User: The target is ketosteroid isomerase from Anaerolineales.

Target sequence: MSREQIEQTVSDYFAAIRSMDGQAFVAVFAADAVSHDPVGAPPVSGYDDLRKFFKGMESTFSQLIMTETAVYINKNEAAVHWQAEGTGQNGKTTVFSGINLFTCNDEGKISSLRAYWDPRAMLAQLKG

Starting nanobody, numbered sequentially: EVQLVESGGGLVQAGGSLRLSCVASGITFPLGFWAWYRQPPGNERDWVATIMFGLPFYADSVKGRFTVSRDNAKNTLYLQMNSLEPEDTATYYCWDYADDIWGQGTLVTVSS

In silico complex, binder last:
Amino acid sequence: MSREQIEQTVSDYFAAIRSMDGQAFVAVFAADAVSHDPVGAPPVSGYDDLRKFFKGMESTFSQLIMTETAVYINKNEAAVHWQAEGTGQNGKTTVFSGINLFTCNDEGKISSLRAYWDPRAMLAQLKG
Amino acid sequence: EVQLVESGGGLVQAGGSLRLSCVASGITFPLGFWAWYRQPPGNERDWVATIMFGLPFYADSVKGRFTVSRDNAKNTLYLQMNSLEPEDTATYYCWDYADDIWGQGTLVTVSS
């Protein structure tokens, strides 16, 4: 697994969200991937549930611009700080940020994701 | 502050159905991530179902038998439990991820 493969996988993850492309989103995950997004919530695993998670994002946001602002890679893991600007379906905007920890398998697919962000603050802005 | 109150538990025969309710109060905005957990006697709490981004997610052991839903006007989370089995016997808890708040639980007993 090269650093360049992990960098591409991380880039593809954020690009899929920016383009609201659920097929591209699911494609970056391994079949046995486990996503803790956010950490502490029940994890999501399997392609069907990952696609459902993405549909939830689509139902919440008409646009979600997530940008990786710092990327640190060691071995098969990446720690990524990101910032997001979302537009809700009601036209209201929210700005939030977080950290994702990615673990990639030998095929360059995400096998584990742990995301650290606060949904309470994000949701409050969308109601607002 | 947020408070969660579960209701609807009771004794039911195997194959039967129950609907649990969790009413939230003290909310200044809708809860984004609500879940049901259950704790079988003498065991740890296990995840059952979650509403996340308005969509339902389920543990494998309950898929096809349980349905989670919410009524935003009543700030209520529901768990419809069908085809109940003795292994579903547990105290069922409602949980709000954002505030990290648990209800007091409602006991479900499924007899064979």
């Amino acid at each position: 697994m090269s650093r360049e493969q992990i960098e591409q996988t991380v880039s593809d993850y954020f690009a899929a969200i920016r383009s609201m492309d659920g097929q591209a989103f699911v494609a970056v995950f391994a079949a046995d991937a486990v996503s803790h997004d956010p950490v502490g919530a029940p994890p999501v695993s399997g392609y069907d549930d990952l696609r459902k998670f993405f549909k939830g994002m689509e139902s919440t946001f008409s646009q979600l611009i997530m940008t990786e602002t710092a990327v640190y890679i060691n071995k098969n893991e990446a720690a990524v700080h990101w910032q997001a600007e979302g537009t809700g379906q009601n036209g209201k905007t929210t700005v939030f940020s977080g950290i994702n920890l990615f673990t990639c398998n030998d095929e360059g697919k995400i096998s584990s994701l742990r995301a650290y962000w606060d949904p309470r603050a994000m949701l409050a802005q969308l109601k607002g | 502050e947020v408070q969660l109150v579960e209701s609807g538990g009771g004794l039911v025969q195997a194959g039967g159905s129950l609907r649990l309710s969790c009413v939230a109060s003290g909310i200044t905005f809708p809860l984004g991530f609500w879940a049901w957990y259950r704790q079988p006697p003498g065991n740890e709490r296990d995840w059952v179902a979650t509403i996340m981004f308005g969509l339902p997610f389920y543990a494998d052991s309950v898929k096809g038998r349980f349905t989670v839903s919410r009524d935003n006007a009543k700030n209520t989370l529901y768990l419809q439990m069908n085809s109940l089995e003795p292994e579903d016997t547990a105290t069922y808890y409602c949980w709000d991820y954002a505030d990290d708040i648990w209800g007091q639980g409602t006991l479900v007993t499924v007899s064979s």

All structures and outcomes here come from computation, not experiment.

Tell me whether W95V/Y97L leaves predicted binding better or worse than the starting design's.

Reply: Far worse, and the mutant has no reliable pose. Binder Trp95 only grazes the target, but Tyr97, also in CDR3, lies against target Pro38 through Ala41 and Pro119, and hydrogen-bonds to the Val39 backbone. A leucine side chain cannot make that bond, which may contribute, though neither change is tested alone.

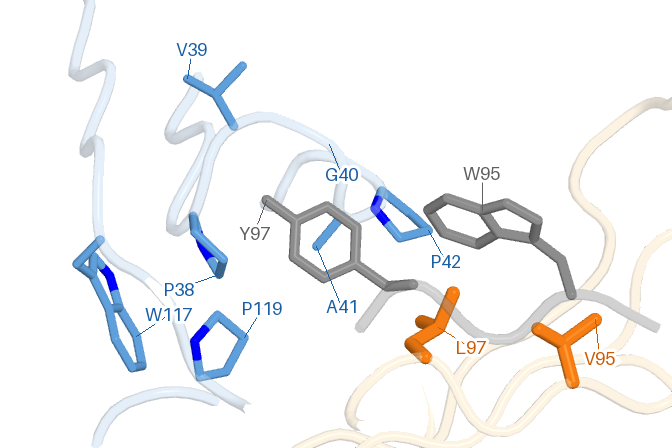
W95V/Y97L near target Pro38 through Pro42, with old side chains gray, new ones orange and target residues blue. Throughout, dashed lines are the polar contacts of just the one model drawn; the discussion ignores those that don't recur across predictions.

User: Does T50R/F53L undermine the predicted binding of the incumbent, the best design so far?

Reply: Yes, severely, and no convincing complex emerges. Binder Thr50 brushes target Pro42, while binder Phe53 rests on the target's own Phe53, Gly56, Met57 and Trp117. A bulky, charged arginine may not fit, or the lost ring may matter.

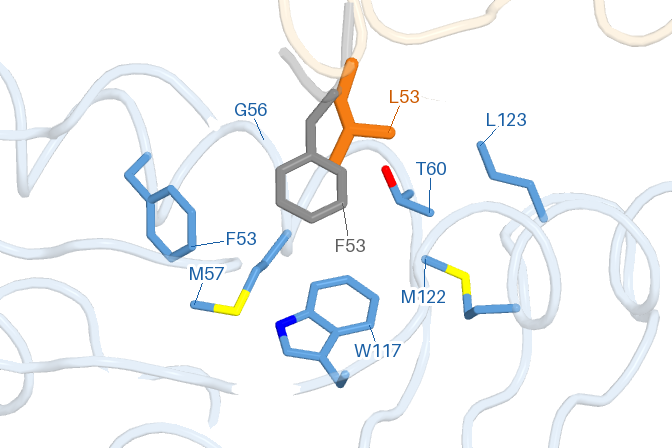
F53L beside target Phe53, Gly56, Met57 and Trp117.

User: True or false: P56D/F57M would boost predicted affinity.

Reply: False; it falls sharply, and the pose is uncertain. In the incumbent's CDR2, the Pro56 backbone hydrogen-bonds to target Lys52, and Phe57 covers target Val44, Asp49, Lys52 and Phe53. Giving up both a rigid proline and a flat ring plausibly loosens this patch.

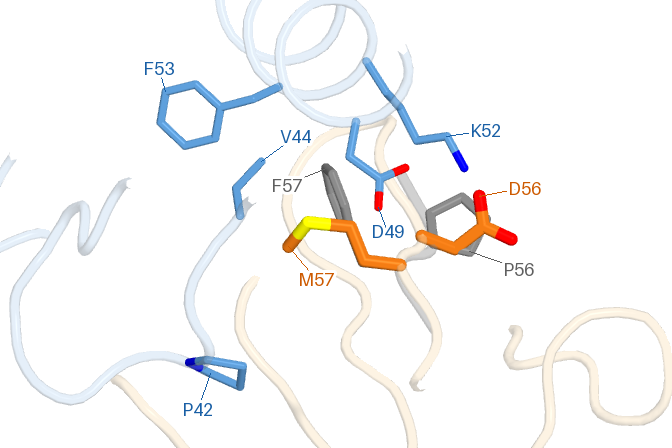
P56D/F57M laid onto the earlier pose, near target Val44, Asp49, Lys52 and Phe53.

User: Is M52F/F57V predicted to bind better or worse than the incumbent?

Reply: Much worse, with no dependable placement. Binder Met52 and Phe57 both touch target Phe53. Enlarging the first could crowd that spot, while shrinking the second could leave a gap.

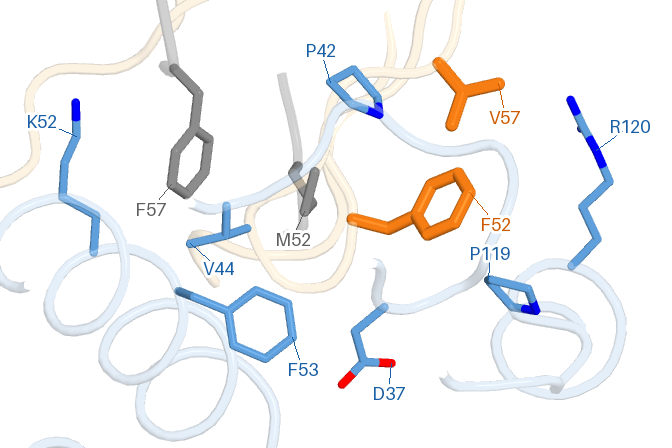
M52F/F57V near target Val44, Lys52 and Phe53.

User: Does F53I/W95V weaken the modelled binding?

Reply: Yes, greatly. The binder loses one ring beside target Trp117 and another that skims target Gly40 and Pro42. Small branched side chains may fill those spaces poorly, but the new contacts cannot be trusted.

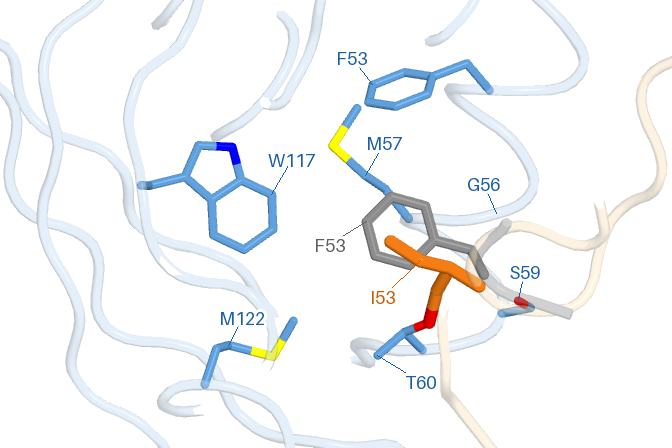
F53I beside target Phe53, Gly56, Met57 and Trp117.

User: True or false: F29Y/P56L would raise the expected affinity.

Reply: False; it drops steeply, leaving no credible pose. In the incumbent, Phe29 of CDR1 leans on target Lys127, and the Pro56 backbone bonds to target Lys52. Tyrosine adds only a hydroxyl, whereas leucine frees a backbone that proline may hold in position.

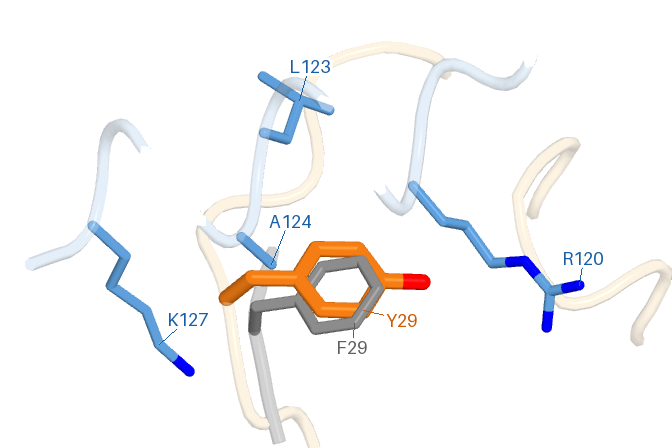
F29Y near target Arg120, Leu123, Ala124 and Lys127.

User: Tell me whether F29W/F53V makes computed binding better or worse.

Reply: Far worse. The binder gets a larger ring where it meets target Lys127 and a much shorter side chain where it meets target Met57 and Trp117. With the pose unresolved, contacts cannot say which hurts.

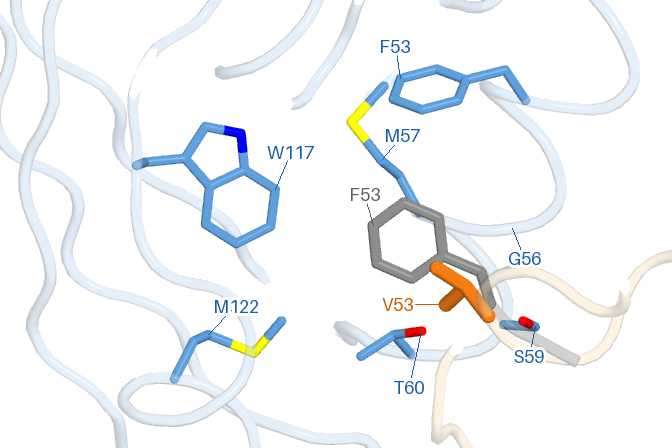
F53V beside target Phe53, Gly56, Met57 and Trp117.

User: Does L55Q undermine what the incumbent does well?

Reply: No, it greatly improves predicted binding and becomes the incumbent. Leu55 in CDR2 touches target Lys52, Lys55 and Gly56; glutamine keeps only Lys55. Binder Phe53 gains target Thr60 and Met122, while binder Lys63 loses its salt bridge to target Asp49. A polar amide may suit this lysine-bearing helix better and let the loop settle differently.

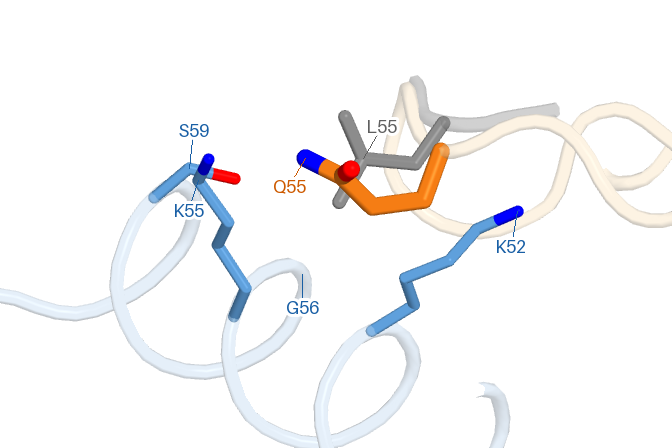
L55Q beside target Lys52, Lys55, Gly56 and Ser59.

User: True or false: F53L/D99E would boost modelled affinity.

Reply: True, it rises, and both changes carry forward. Binder Leu53 keeps target Gly56 but gives up Thr60, Trp117 and Met122, and binder Phe29 leaves target Leu123. In CDR3, Glu99 preserves the salt bridge to target Arg120 and adds packing against it. Its extra reach may help, though the changes are not separated. Leucine's acceptability here casts suspicion on T50R in the earlier pair.

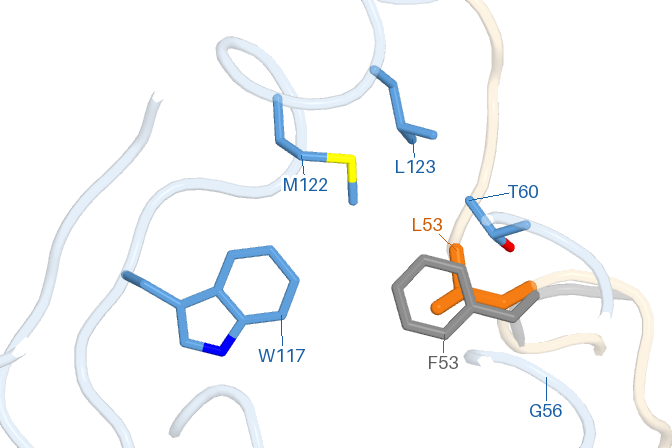
F53L near target Gly56, Thr60, Trp117 and Met122.

User: Does F29Q/F33V leave predicted binding better or worse?

Reply: Neither; it looks about equal, so the incumbent stays. Binder Gln29 keeps target Arg120 but loses Ala124. Binder Phe33 lies on target Pro38, Trp117 and Pro119, whereas valine merely grazes Ala41. A new contact between binder Leu53 and target Leu123 may compensate.

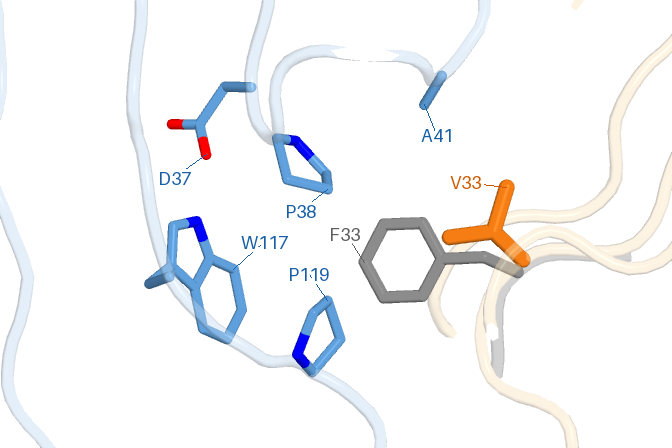
F33V near target Pro38, Ala41, Trp117 and Pro119.

User: Does F29Y alone erode the expected binding?

Reply: No, it keeps pace, without displacing the incumbent. Binder Tyr29 retains target Arg120 and loses Ala124. This position seems tolerant, which points toward P56L as the problem in F29Y/P56L, although the background differs.

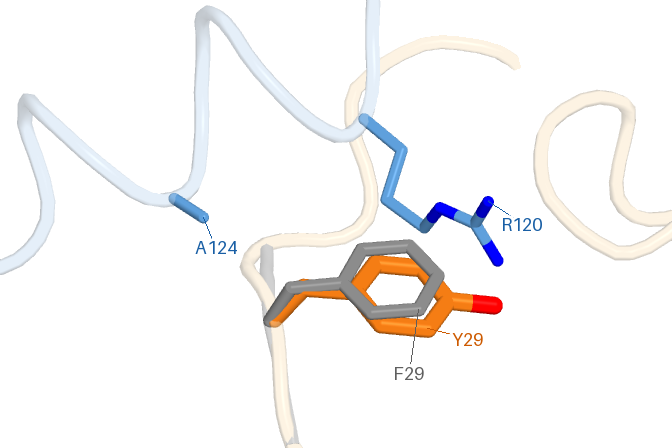
F29Y beside target Arg120 and Ala124.

User: True or false: F57V/A98F would increase computed affinity.

Reply: False; it falls a long way. Binder Phe98 reaches beyond alanine's contact with target Arg120, adding Pro119, Leu123 and a backbone hydrogen bond to Arg120. But binder Val57 keeps only target Asp49, losing Val44, Lys52 and Phe53. The binder's Pro56 also loses its bond to target Lys52, and its Tyr97 stops packing against target Val39. The losses apparently outweigh the gains.

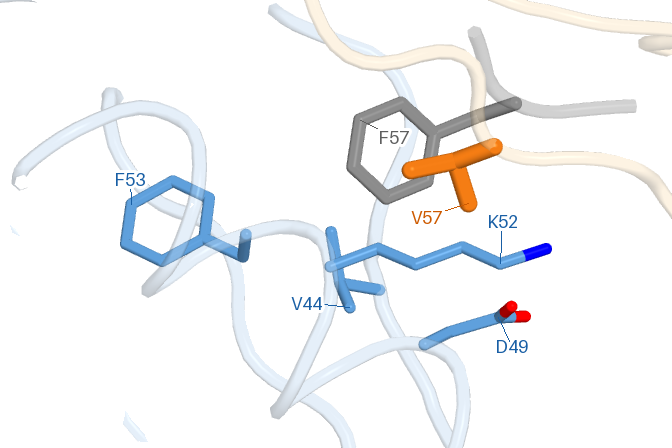
F57V beside target Val44, Asp49, Lys52 and Phe53.

User: Tell me whether P30K/F57I is expected to bind better or worse.

Reply: Much worse, with no trustworthy pose. Binder Pro30 sits against target Leu123 and Lys127, where another lysine could be repelled. Isoleucine at binder position 57 stays hydrophobic but lacks the ring's broad face.

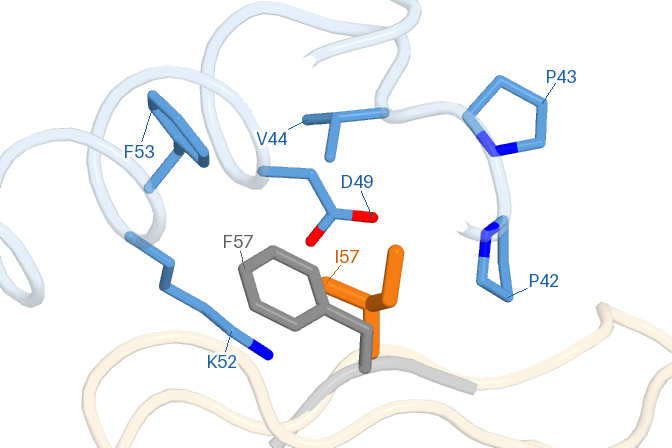
F57I laid onto the earlier pose, near target Val44, Asp49, Lys52 and Phe53.

User: Does F57L alone undermine the incumbent's predicted binding?

Reply: Yes, badly. This single change leaves the binder without a reliable placement. Hydrophobicity seems insufficient: the patch formed by target Val44, Asp49, Lys52 and Phe53 probably needs phenylalanine's shape.

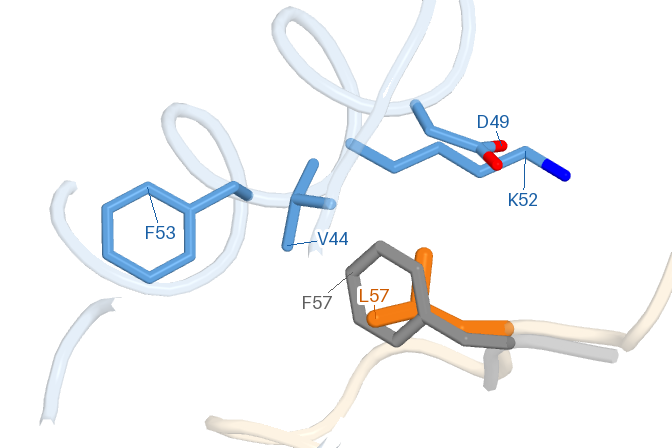
F57L beside target Val44, Asp49, Lys52 and Phe53.

User: True or false: P30G/F33Y would lift predicted affinity.

Reply: False; it stays level, and the incumbent remains. Binder Gly30 only brushes target Leu123 and Lys127, where proline rests against both. Binder Tyr33 keeps target Pro38, Trp117 and Pro119 and adds Leu123. The changes may cancel, or both may matter little.

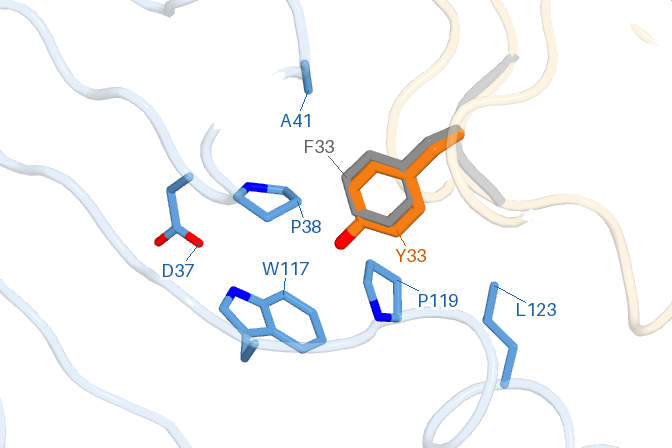
F33Y near target Pro38, Trp117, Pro119 and Leu123.

User: Is modelled binding better or worse with G32E/F33Y?

Reply: Better, and this mutant becomes the incumbent. Gly32 in CDR1 hardly reaches target Leu123, whereas glutamate lies against Leu123 and Lys127 and forms a salt bridge with that lysine. Binder Tyr33 trades target Trp117 for Leu123. Binder Phe29 shifts from target Arg120 to Leu123 and Lys127, while binder Pro30 leaves Lys127. Since the previous mutant also carries F33Y, the charge pair is the likelier cause, though G32E is never tested alone.

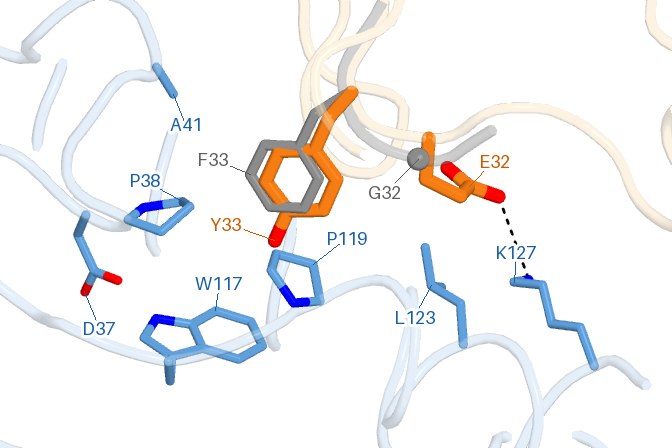
G32E/F33Y near target Pro38, Pro119, Leu123 and Lys127.

User: Does E32D/F57W undercut the computed binding?

Reply: Yes, heavily. Binder Asp32 keeps the salt bridge to target Lys127 but no longer packs against it, and binder Trp57 meets the same residues as phenylalanine. The binder's Phe29 and Tyr33 lose target Leu123, and its Gln55 loses target Lys55, although its Thr50 gains target Pro42. A shorter acid or a larger ring may shift the whole fit.

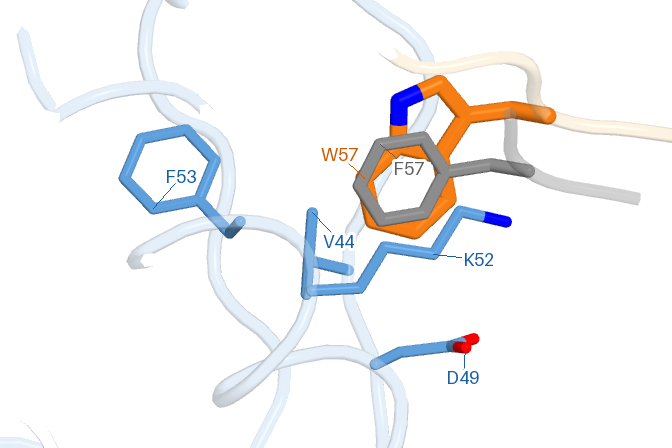
F57W beside target Val44, Asp49, Lys52 and Phe53.

User: True or false: T50S/L53P would boost expected affinity.

Reply: False; it drops sharply. Binder Ser50 still skims target Pro42, and binder Pro53 still meets target Gly56, but binder Met52 loses target Phe53. The contacts explain little of so large a fall; proline may distort CDR2.

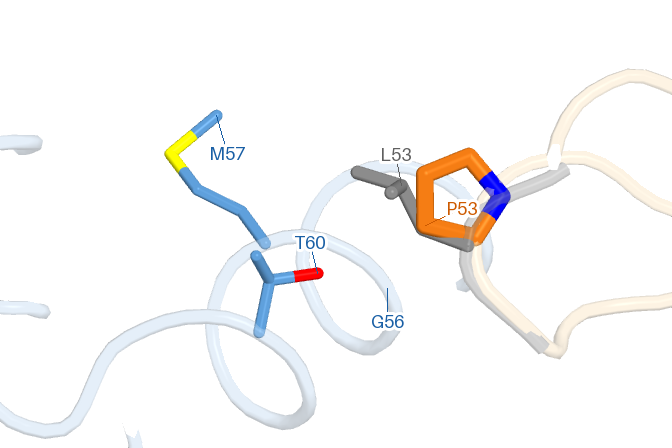
L53P beside target Gly56, Met57 and Thr60.

User: Which design comes out best, and what does this target want from a binder?

Reply: The best carries G32E/F33Y/F53L/L55Q/D99E. It is predicted to bind far better than the start, with a confidently modelled interface.

Final sequence: EVQLVESGGGLVQAGGSLRLSCVASGITFPLEYWAWYRQPPGNERDWVATIMLGQPFYADSVKGRFTVSRDNAKNTLYLQMNSLEPEDTATYYCWDYAEDIWGQGTLVTVSS

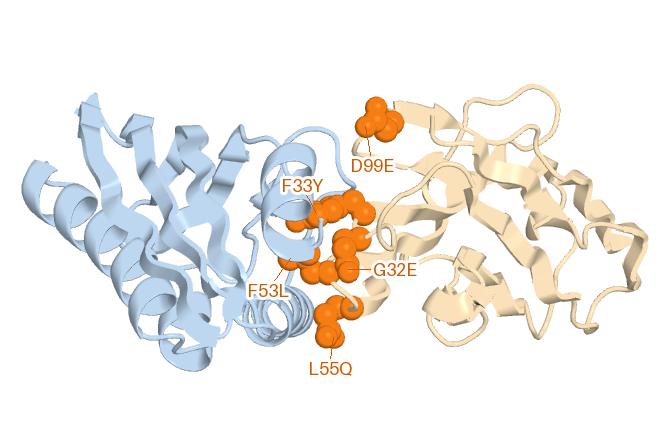
The final complex, with the target pale blue, the binder pale orange and side chains that differ from the start as orange spheres.

Most clearly, the predictions favor keeping binder Phe57 against target Val44, Asp49, Lys52 and Phe53. Every mutant replacing it fares far worse, though only leucine is tested alone. They also favor polar Gln55 over leucine beside target Lys55.

On evidence from paired changes, they favor binder glutamates at 32 and 99, facing target Lys127 and Arg120. They likewise favor retaining binder Pro56 for its backbone bond to target Lys52, and binder Tyr97 on the target loop around Val39.

Binder positions 29, 30 and 33 appear more forgiving, and leucine serves at 53. Arginine or serine at 50, phenylalanine at 52, proline, valine or isoleucine at 53, and valine at 95 appear only in pairs predicted to bind far worse, so they are best avoided, although their individual effects remain unknown.